Student: This target, an ArsR/SmtB family metalloregulator transcription factor, presents a largely helical surface where hydrophobic side chains lie among charges of both signs. How can an antibody Fv cover the greasy parts while satisfying the charges?

Target: MSTNAALDAAATAIANPTRRQLIEHLATGPTSVSTLAELLEVTLPAVLKQLGILERAGIVARHKTGRVVTVALVPGSLAPLQEWALQSHLFWTGHLDRFAAHVSPTRPETGPK

Starting Fv: VH: QVQLVQSGAEVKKPGSSVKVSCKASGGNVKIDVNSWVRQAPGQGLEWMGWITGNFDMTNYAQKFQGRVIITADESSNTAYMELNSLKSEDTAVYYCAKRLFDDDDDDDDGDDFGREIWGQGTMVTVSS VL: DIVLTQTPLSLPVSLGDQASISCRSSQSLVTLNGNTYLHWYLQKPGQSPKLLIYKVSNRASGVPDRFSGSGSGTDFTLKISRVEAEDLGVYFCSQTTNGGTTTFGAGTKLELK

A model of the two together, with the target as the first chain:
Amino acid sequence: MSTNAALDAAATAIANPTRRQLIEHLATGPTSVSTLAELLEVTLPAVLKQLGILERAGIVARHKTGRVVTVALVPGSLAPLQEWALQSHLFWTGHLDRFAAHVSPTRPETGPK
Amino acid sequence: QVQLVQSGAEVKKPGSSVKVSCKASGGNVKIDVNSWVRQAPGQGLEWMGWITGNFDMTNYAQKFQGRVIITADESSNTAYMELNSLKSEDTAVYYCAKRLFDDDDDDDDGDDFGREIWGQGTMVTVSS
Amino acid sequence: DIVLTQTPLSLPVSLGDQASISCRSSQSLVTLNGNTYLHWYLQKPGQSPKLLIYKVSNRASGVPDRFSGSGSGTDFTLKISRVEAEDLGVYFCSQTTNGGTTTFGAGTKLELK
């Protein structure tokens, strides 16, 4: 999957409140599908729909042990989104610093040295 | 418009099995919920179970656990219900029903009950 | 098992009448998130069932606004403000648990006097 495709997949996957709640809970550890349905207080088919979207996007994976199906985050699957957000933040922070230096005339050019 | 077309009527002997098919003209068996409901002559509706392609999950009513097998074939967009060890009490019309899940991300509750369609029904008669 | 009891079992009407059908659950259907998975179906003579109302009061796609659902907890009502010939048939209430298990009421036959 290309870098832009991975970013698009991650961004699309989290663009839903229920899917964000699932990711946030799964960040604390692998959890059974039944437990996730109870925690979100929706029907089992409804939670399976959202987990299916996350699985097809590569964000979660299923693990079956006997009759129990557990779900875990795929390590690194959200990294493209994290990296993009961090780069955007650093860009904006840099602009704010240059703006602050511009509006403070007594702040000499040697200040950041 | 999504339609469900079921296989034709069947006459079976006690102790045998029946497999009813339900082909969808649209929707997505990977995400939709495909349910089976039966109705004995002159009686009400009885839920048997469902399947979804999401995590390849099935759920069966306790009454049918061990006798019913619900499956789906993604390539043909078809769901199947097989009922084993047939008895005369299994004489009924068997319906498939599909709950269509939207791709719309604005549905934050995740329960898409408002879009549900039913097949025409399949009469299964169990007699000696 | 949740038992749904419908009354009346037969409801004779004239066209244009207001009709009211009751469904009572053996236990409360309210979940922790406030959702109530109580639904209504119409089965016209010779046809398969069709969803009318989901989650107590929401009309399914294409259902006219003369149909309305109400109720909470254990007691639920389907009302038809002005009965038309196309409304005749058997009405079923149903409920779905968090685990996706469904039960139906015995049905109410809406028929001409």
């Amino acid at each position: 999957m290309s870098t832009n495709a991975a970013l698009d997949a991650a961004a699309t996957a989290i663009a839903n409140p229920t899917r964000r709640q699932l990711i946030e809970h799964l960040a604390t550890g692998p959890t059974s599908v039944s437990t996730l349905a109870e925690l979100l207080e929706v029907t089992l088919p409804a939670v399976l729909k959202q987990l299916g979207i996350l699985e097809r996007a590569g964000i979660v994976a299923r693990h079956k042990t006997g009759r129990v199906v557990t779900v875990a985050l795929v390590p690194g699957s959200l990294a493209p989104l994290q990296e993009w957000a961090l780069q955007s933040h650093l860009f904006w922070t840099g602009h704010l610093d240059r703006f602050a230096a511009h509006v403070s005339p007594t702040r000499p050019e040697t200040g950041p040295k | 418009q999504v339609q469900l077309v079921q296989s034709g009527a069947e006459v079976k002997k006690p102790g045998s099995s029946v497999k009813v098919s339900c082909k969808a003209s649209g929707g997505n068996v990977k995400i939709d919920v495909n349910s089976w409901v039966r109705q004995a002559p002159g009686q009400g509706l009885e839920w048997m179970g469902w399947i979804t392609g999401n995590f390849d999950m099935t759920n069966y009513a306790q009454k049918f656990q061990g006798r019913v097998i619900i499956t789906a074939d993604e390539s043909s967009n078809t769901a199947y219900m097989e009922l084993n060890s047939l008895k005369s009490e299994d004489t009924a019309v068997y319906y498939c029903a599909k709950r269509l899940f939207d791709d719309d991300d604005d549905d934050d509750d995740g329960d898409d009950f408002g879009r549900e369609i039913w097949g025409q029904g399949t009469m299964v008669t169990v007699s000696s | 098992d949740i038992v749904l009891t419908q009354t009346p079992l037969s409801l004779p009407v004239s066209l244009g009448d207001q009709a009211s059908i009751s469904c009572r659950s053996s236990q409360s259907l309210v979940t922790l998130n406030g959702n109530t998975y109580l639904h209504w179906y119409l089965q016209k003579p010779g046809q398969s069932p069709k969803l009318l109302i989901y989650k107590v009061s929401n009309r399914a796609s294409g259902v006219p606004d003369r149909f309305s659902g109400s109720g909470s907890g254990t007691d639920f009502t389907l009302k038809i403000s002005r009965v038309e010939a196309e409304d005749l048939g058997v009405y079923f209430c149903s409920q779905t648990t968090n685990g996706g298990t469904t039960t139906f009421g015995a049905g109410t036959k809406l028929e001409l006097k």

Tutor: Every structure and outcome we discuss is a computed prediction, not an experimental measurement. H: and L: mark the antibody's heavy and light chains, and unprefixed residues are the target's. Numbering runs sequentially along each chain. Each mutant is built on and compared with the baseline, the best design so far.

Student: Take T to I at position H:52 in CDR-H2, with L to S at L:32 and N to S at L:33 in CDR-L1. What do the original residues touch?

Tutor: The starting design has no reliable placement on the target, so its contacts are unknown. Computed binding goes down for this mutant, whose placement is also uncertain.

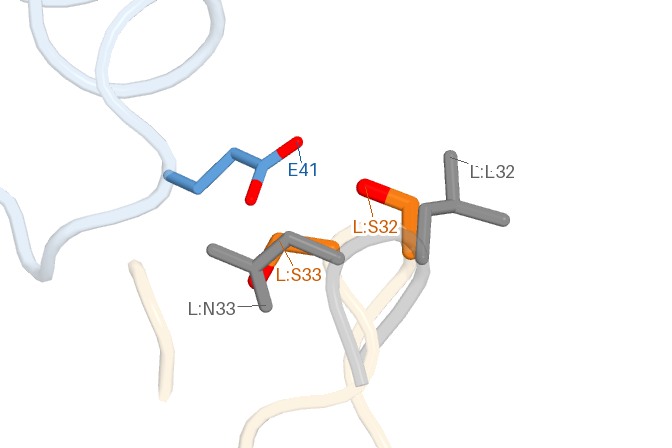
N to S at L:33 and L to S at L:32 near E41, with the old binder overlaid on the new pose; old side chains are gray, new ones orange and target residues blue. These views use one predicted model apiece and draw its polar contacts as dashes; only those that persist from model to model count as bonds in the text.

Student: What about N to L at H:54 in CDR-H2, plus L to K at L:32?

Tutor: That pair is predicted to bind more weakly. Without a dependable pose, no contact explains why.

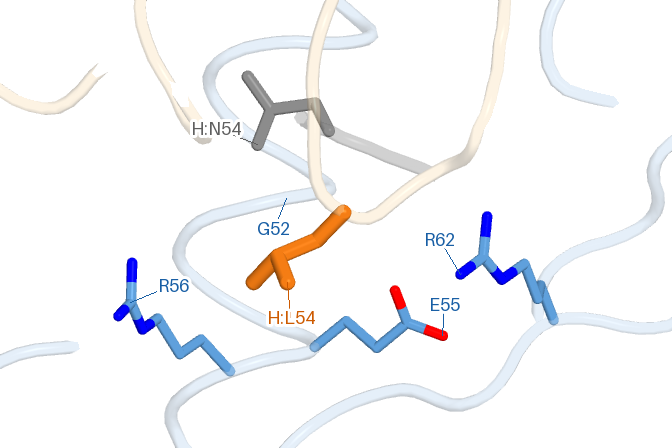
N to L at H:54 near G52, E55, R56 and R62, with the old binder overlaid on the new pose.

Student: And F to A at H:55 in CDR-H2, with G to N at H:110 in CDR-H3?

Tutor: Predicted affinity decreases. An aromatic ring and a flexible glycine are gone, but the docking is too uncertain to implicate either.

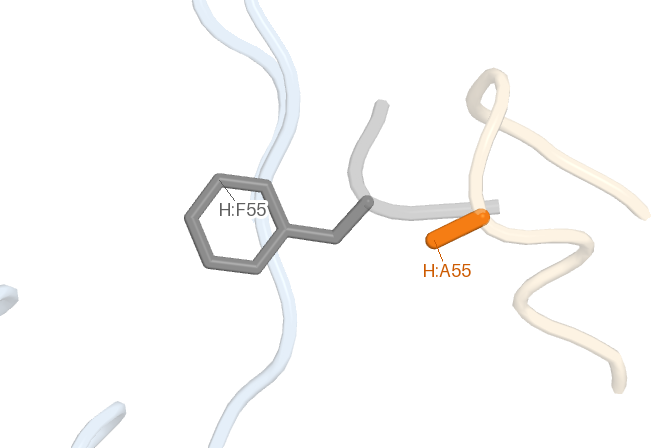
F to A at H:55, with the old binder overlaid on the new pose and no target residue near enough to draw.

Student: How about D to F at H:56 in CDR-H2, and G to R at L:99 in CDR-L3?

Tutor: The calculation disfavors this bulkier, more positive mutant, again without locating it reliably.

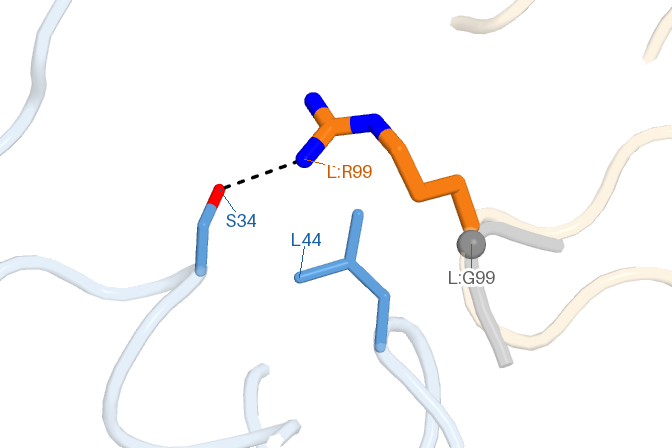
G to R at L:99 near S34 and L44.

Student: Suppose CDR-H3 takes F to R at H:101, D to G at H:105 and D to S at H:108.

Tutor: The result is inferior by the score. The loop is less acidic, but its partners remain unresolved.

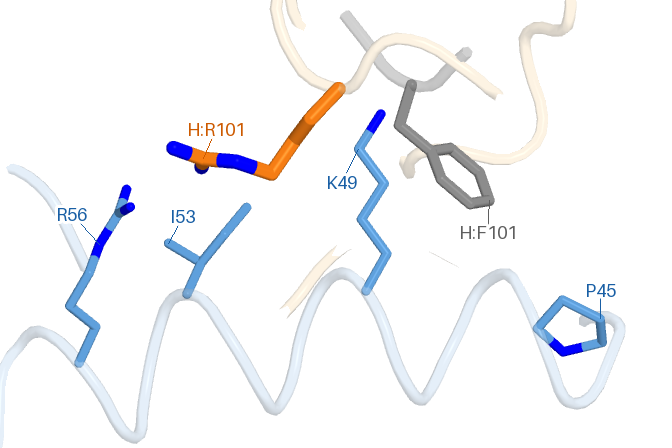
F to R at H:101 near P45, K49, I53 and R56.

Student: What of N to V at H:54, F to Y at H:55 and G to N at H:110?

Tutor: Computed binding goes down, with no trustworthy interface to interpret.

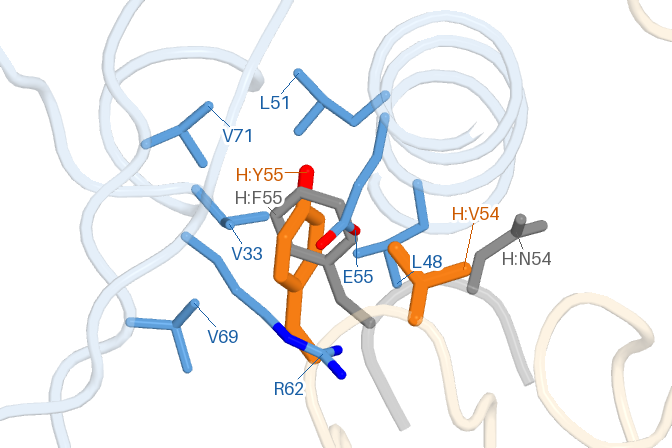
F to Y at H:55 and N to V at H:54 near L48, L51, E55 and R62.

Student: And F to G at H:55, L to F at L:32 and G to K at L:100 in CDR-L3?

Tutor: This mutant is predicted to bind more weakly, and its position is unsettled. The starting design remains the baseline.

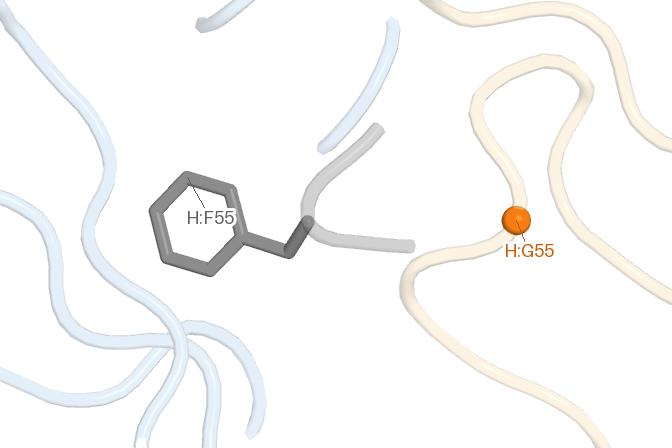
F to G at H:55, with the old binder overlaid on the new pose and no target residue within drawing range.

Student: What happens with D to E at H:103 in CDR-H3, and V to L at L:30 in CDR-L1?

Tutor: Predicted affinity increases, and both changes enter the baseline. A credible pose emerges, with H:E103 forming a salt bridge to R56 and L:L30 making no consistent target contact. Glutamate's extra methylene may help it reach the arginine, although neither change is tested alone.

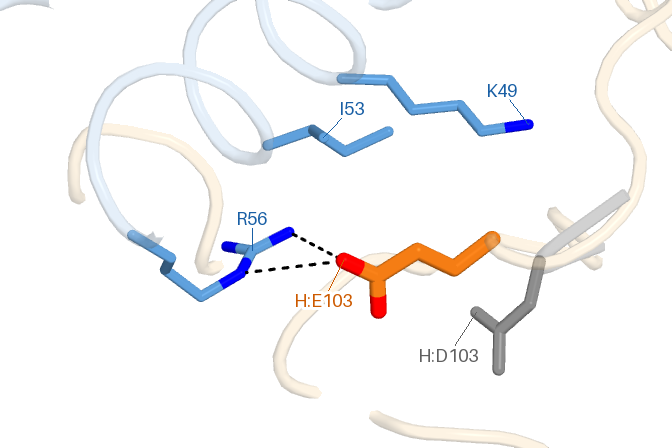
D to E at H:103 near K49, I53 and R56.

Student: Then consider F to Y at H:55, with D to E at H:109 in CDR-H3.

Tutor: H:F55 nestles among V33, L48, L51, G52, E55, R62, V69 and V71, while H:D109 only grazes V42 and A46. Computed binding goes down sharply, and the pose becomes unreliable. Burying a hydroxyl in that mostly nonpolar pocket could be costly, but the longer acid may contribute.

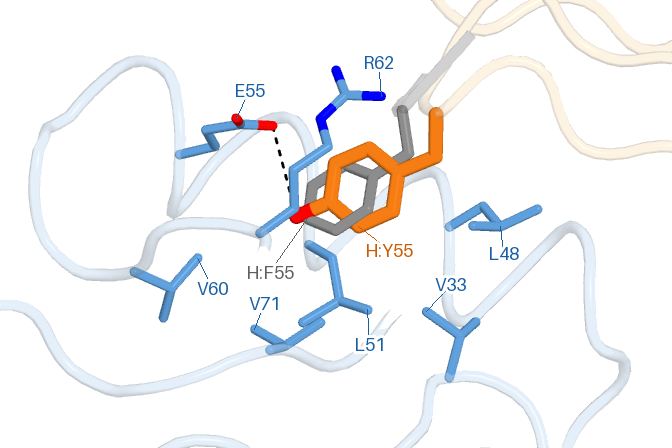
F to Y at H:55 near V33, L48, L51, V60 and V71.

Student: What about I to P at H:31 in CDR-H1, F to R at H:55 and N to D at L:98 in CDR-L3?

Tutor: H:I31 brushes R56, H:F55 occupies its pocket, and L:N98 hydrogen-bonds to L44, backbone to backbone. The calculation strongly disfavors the mutant and cannot place it convincingly. A charge among leucines and valines is a plausible cause, though not an isolated one.

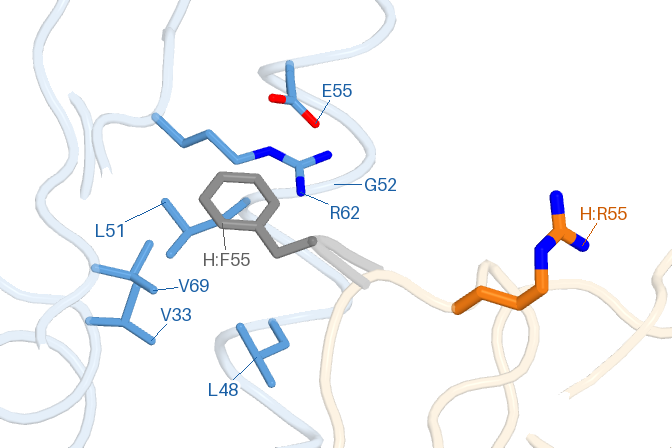
F to R at H:55 near V33, L48, L51 and V69, with the mutant overlaid on the earlier pose.

Student: And D to F at H:106 in CDR-H3, with N to Y at L:33 and Y to R at L:37 in CDR-L1?

Tutor: H:D106 has a backbone hydrogen bond to N16 and a salt bridge with R19. L:N33 lies against E41 and hydrogen-bonds to it, and L:Y37 rests on T43. Predicted affinity is about unchanged, so the baseline stays.

H:F106 keeps the N16 bond and trades the salt bridge for contact with A15. L:Y33 still engages E41 but loses the bond to that residue's backbone, and L:R37 still meets T43. Elsewhere, contacts appear at K49 and Q50 and lapse at L48 and E41, so gains and losses may cancel.

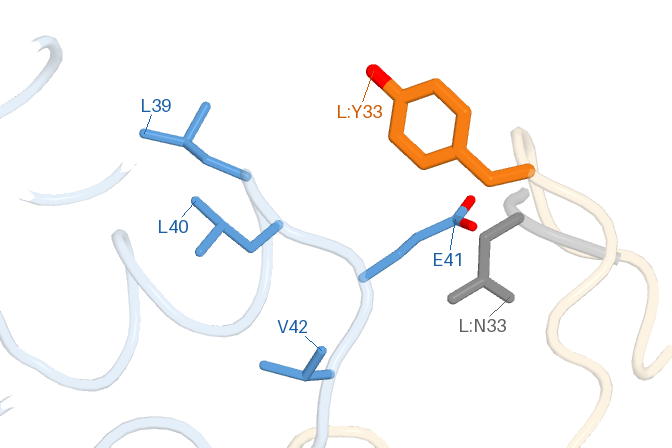
N to Y at L:33 near L39, L40, E41 and V42.

Student: How does L to S at L:32 fare alongside N to L at L:98?

Tutor: L:L32 leans on E41, and L:N98 has its backbone bond with L44. This mutant is predicted to bind more tightly and becomes the baseline. L:L98 keeps that bond and adds packing against T43, while L:S32 only skims E41. The added packing may be responsible. The same serine appears in an earlier, disfavored mutant, so its own effect is unclear.

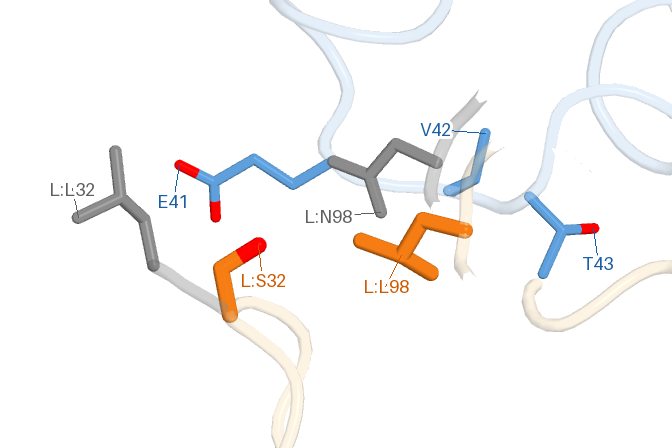
N to L at L:98 and L to S at L:32 near E41, V42 and T43.

Student: What about N to D at H:54, F to A at H:101 and D to G at H:108?

Tutor: H:N54 touches L48 and hydrogen-bonds to R56, H:F101 covers P45 and K49, and H:D108 scarcely reaches P17 and T18. Computed binding goes up, and all three changes are kept.

H:D54 forms a salt bridge with R56 and a backbone hydrogen bond to R62, despite sitting near the like-charged E55. H:A101 just grazes K49, H:G108 has no steady partner, and H:E103 now lies against K49 and I53. The gains apparently outweigh the losses, which include the salt bridge from H:D56 to R62 and the packing of H:F55 against V33 and G52.

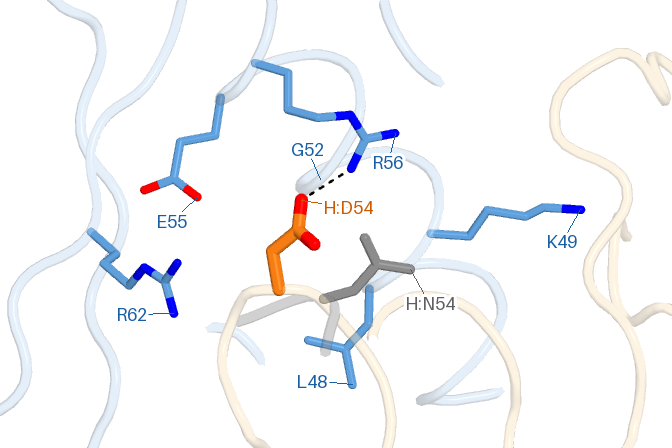
N to D at H:54 near L48, E55, R56 and R62.

Student: And T to V at H:52, G to A at H:53 and N to T at L:33?

Tutor: H:T52 sits against P45 and L48, and its CDR-H2 neighbor H:G53 has no lasting target contact. L:N33 touches E41 and hydrogen-bonds to its backbone. Predicted affinity increases greatly, making this the baseline.

H:V52 retains L48, H:A53 still lacks a target partner, and L:T33 touches E41 without the hydrogen bond. Those contacts hardly explain the gain. However, H:D54 adds a salt bridge to R62, H:F55 regains G52 and H:M57 reaches L44, while some other packing disappears. CDR-H2 may therefore be seated better.

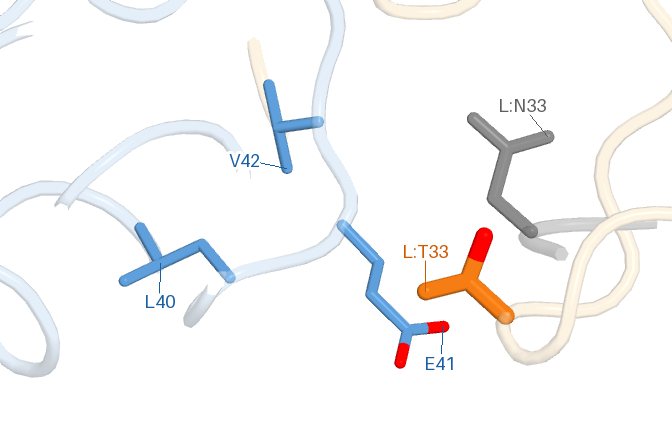
N to T at L:33 near L40, E41 and V42.

Student: What follows from I to S at H:31 and D to V at H:106?

Tutor: H:I31 brushes R56, and H:D106 has its backbone bond to N16. The mutant is far inferior by the score, so neither change is kept. H:S31 lightly touches K49 and R56, and H:V106 loses N16. Despite new contacts at P45, L48 and E41, the links from H:D54 to R62, H:M57 to L44 and H:D102 to K49 vanish. Since phenylalanine preserves the N16 bond in an earlier mutant, valine's branching near the backbone may matter more than the lost charge. The serine could also contribute.

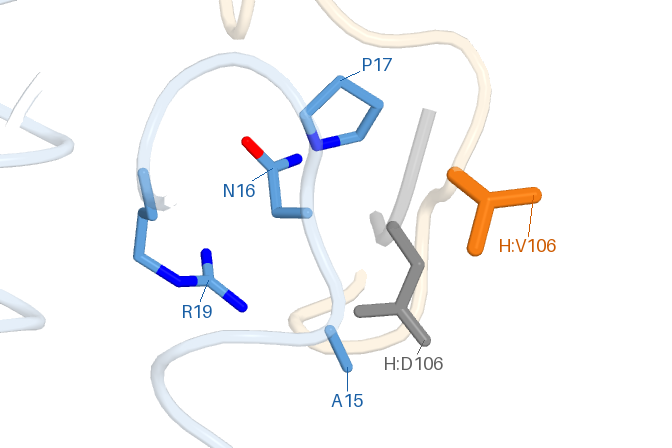
D to V at H:106 near A15, N16, P17 and R19.

Student: Which design is best overall?

Tutor: The current baseline, predicted to bind far more tightly than the start, with a confidently modelled interface. It carries H:V52, H:A53, H:D54, H:A101, H:E103, H:G108, L:L30, L:S32, L:T33 and L:L98.

Final Fv: VH: QVQLVQSGAEVKKPGSSVKVSCKASGGNVKIDVNSWVRQAPGQGLEWMGWIVADFDMTNYAQKFQGRVIITADESSNTAYMELNSLKSEDTAVYYCAKRLADEDDDDGDGDDFGREIWGQGTMVTVSS VL: DIVLTQTPLSLPVSLGDQASISCRSSQSLLTSTGNTYLHWYLQKPGQSPKLLIYKVSNRASGVPDRFSGSGSGTDFTLKISRVEAEDLGVYFCSQTTLGGTTTFGAGTKLELK

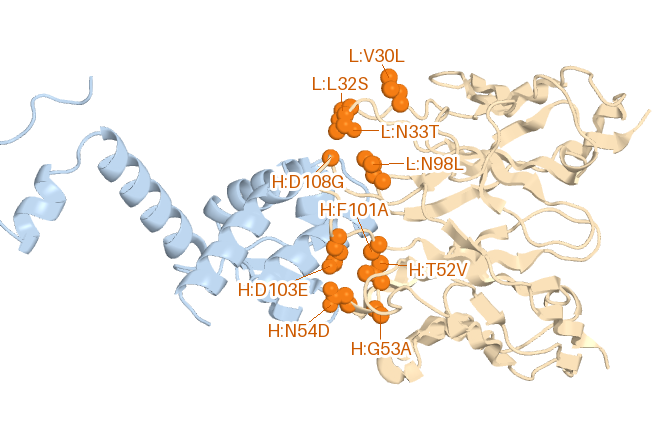
The final complex, with the target pale blue, the binder pale orange and side chains that differ from the start as orange spheres.

Student: So what does this target want from a binder?

Tutor: The predictions favor a hydrophobic center flanked by acids. H:F55 fits among L48, L51 and V69, while H:W50, H:V52 and H:M57 cover L44, P45 and L48. Around them, H:D54 pairs with R56 and R62, H:E103 with R56, and H:D112 with K49. The CDR-H3 backbone bonds to N16, T18, K49 and Q50, so loop shape probably matters too. The light chain offers small polar residues at L:32 and L:33 beside E41, and L:L98 packs along E41 to T43 while bonding to the L44 backbone.

The changes come in groups, so single-position lessons are inferences. Still, the predictions favor keeping H:F55, since every mutant that shrinks it, adds a hydroxyl or gives it a charge is disfavored. They also argue for avoiding aliphatic residues at H:54 and valine at H:106.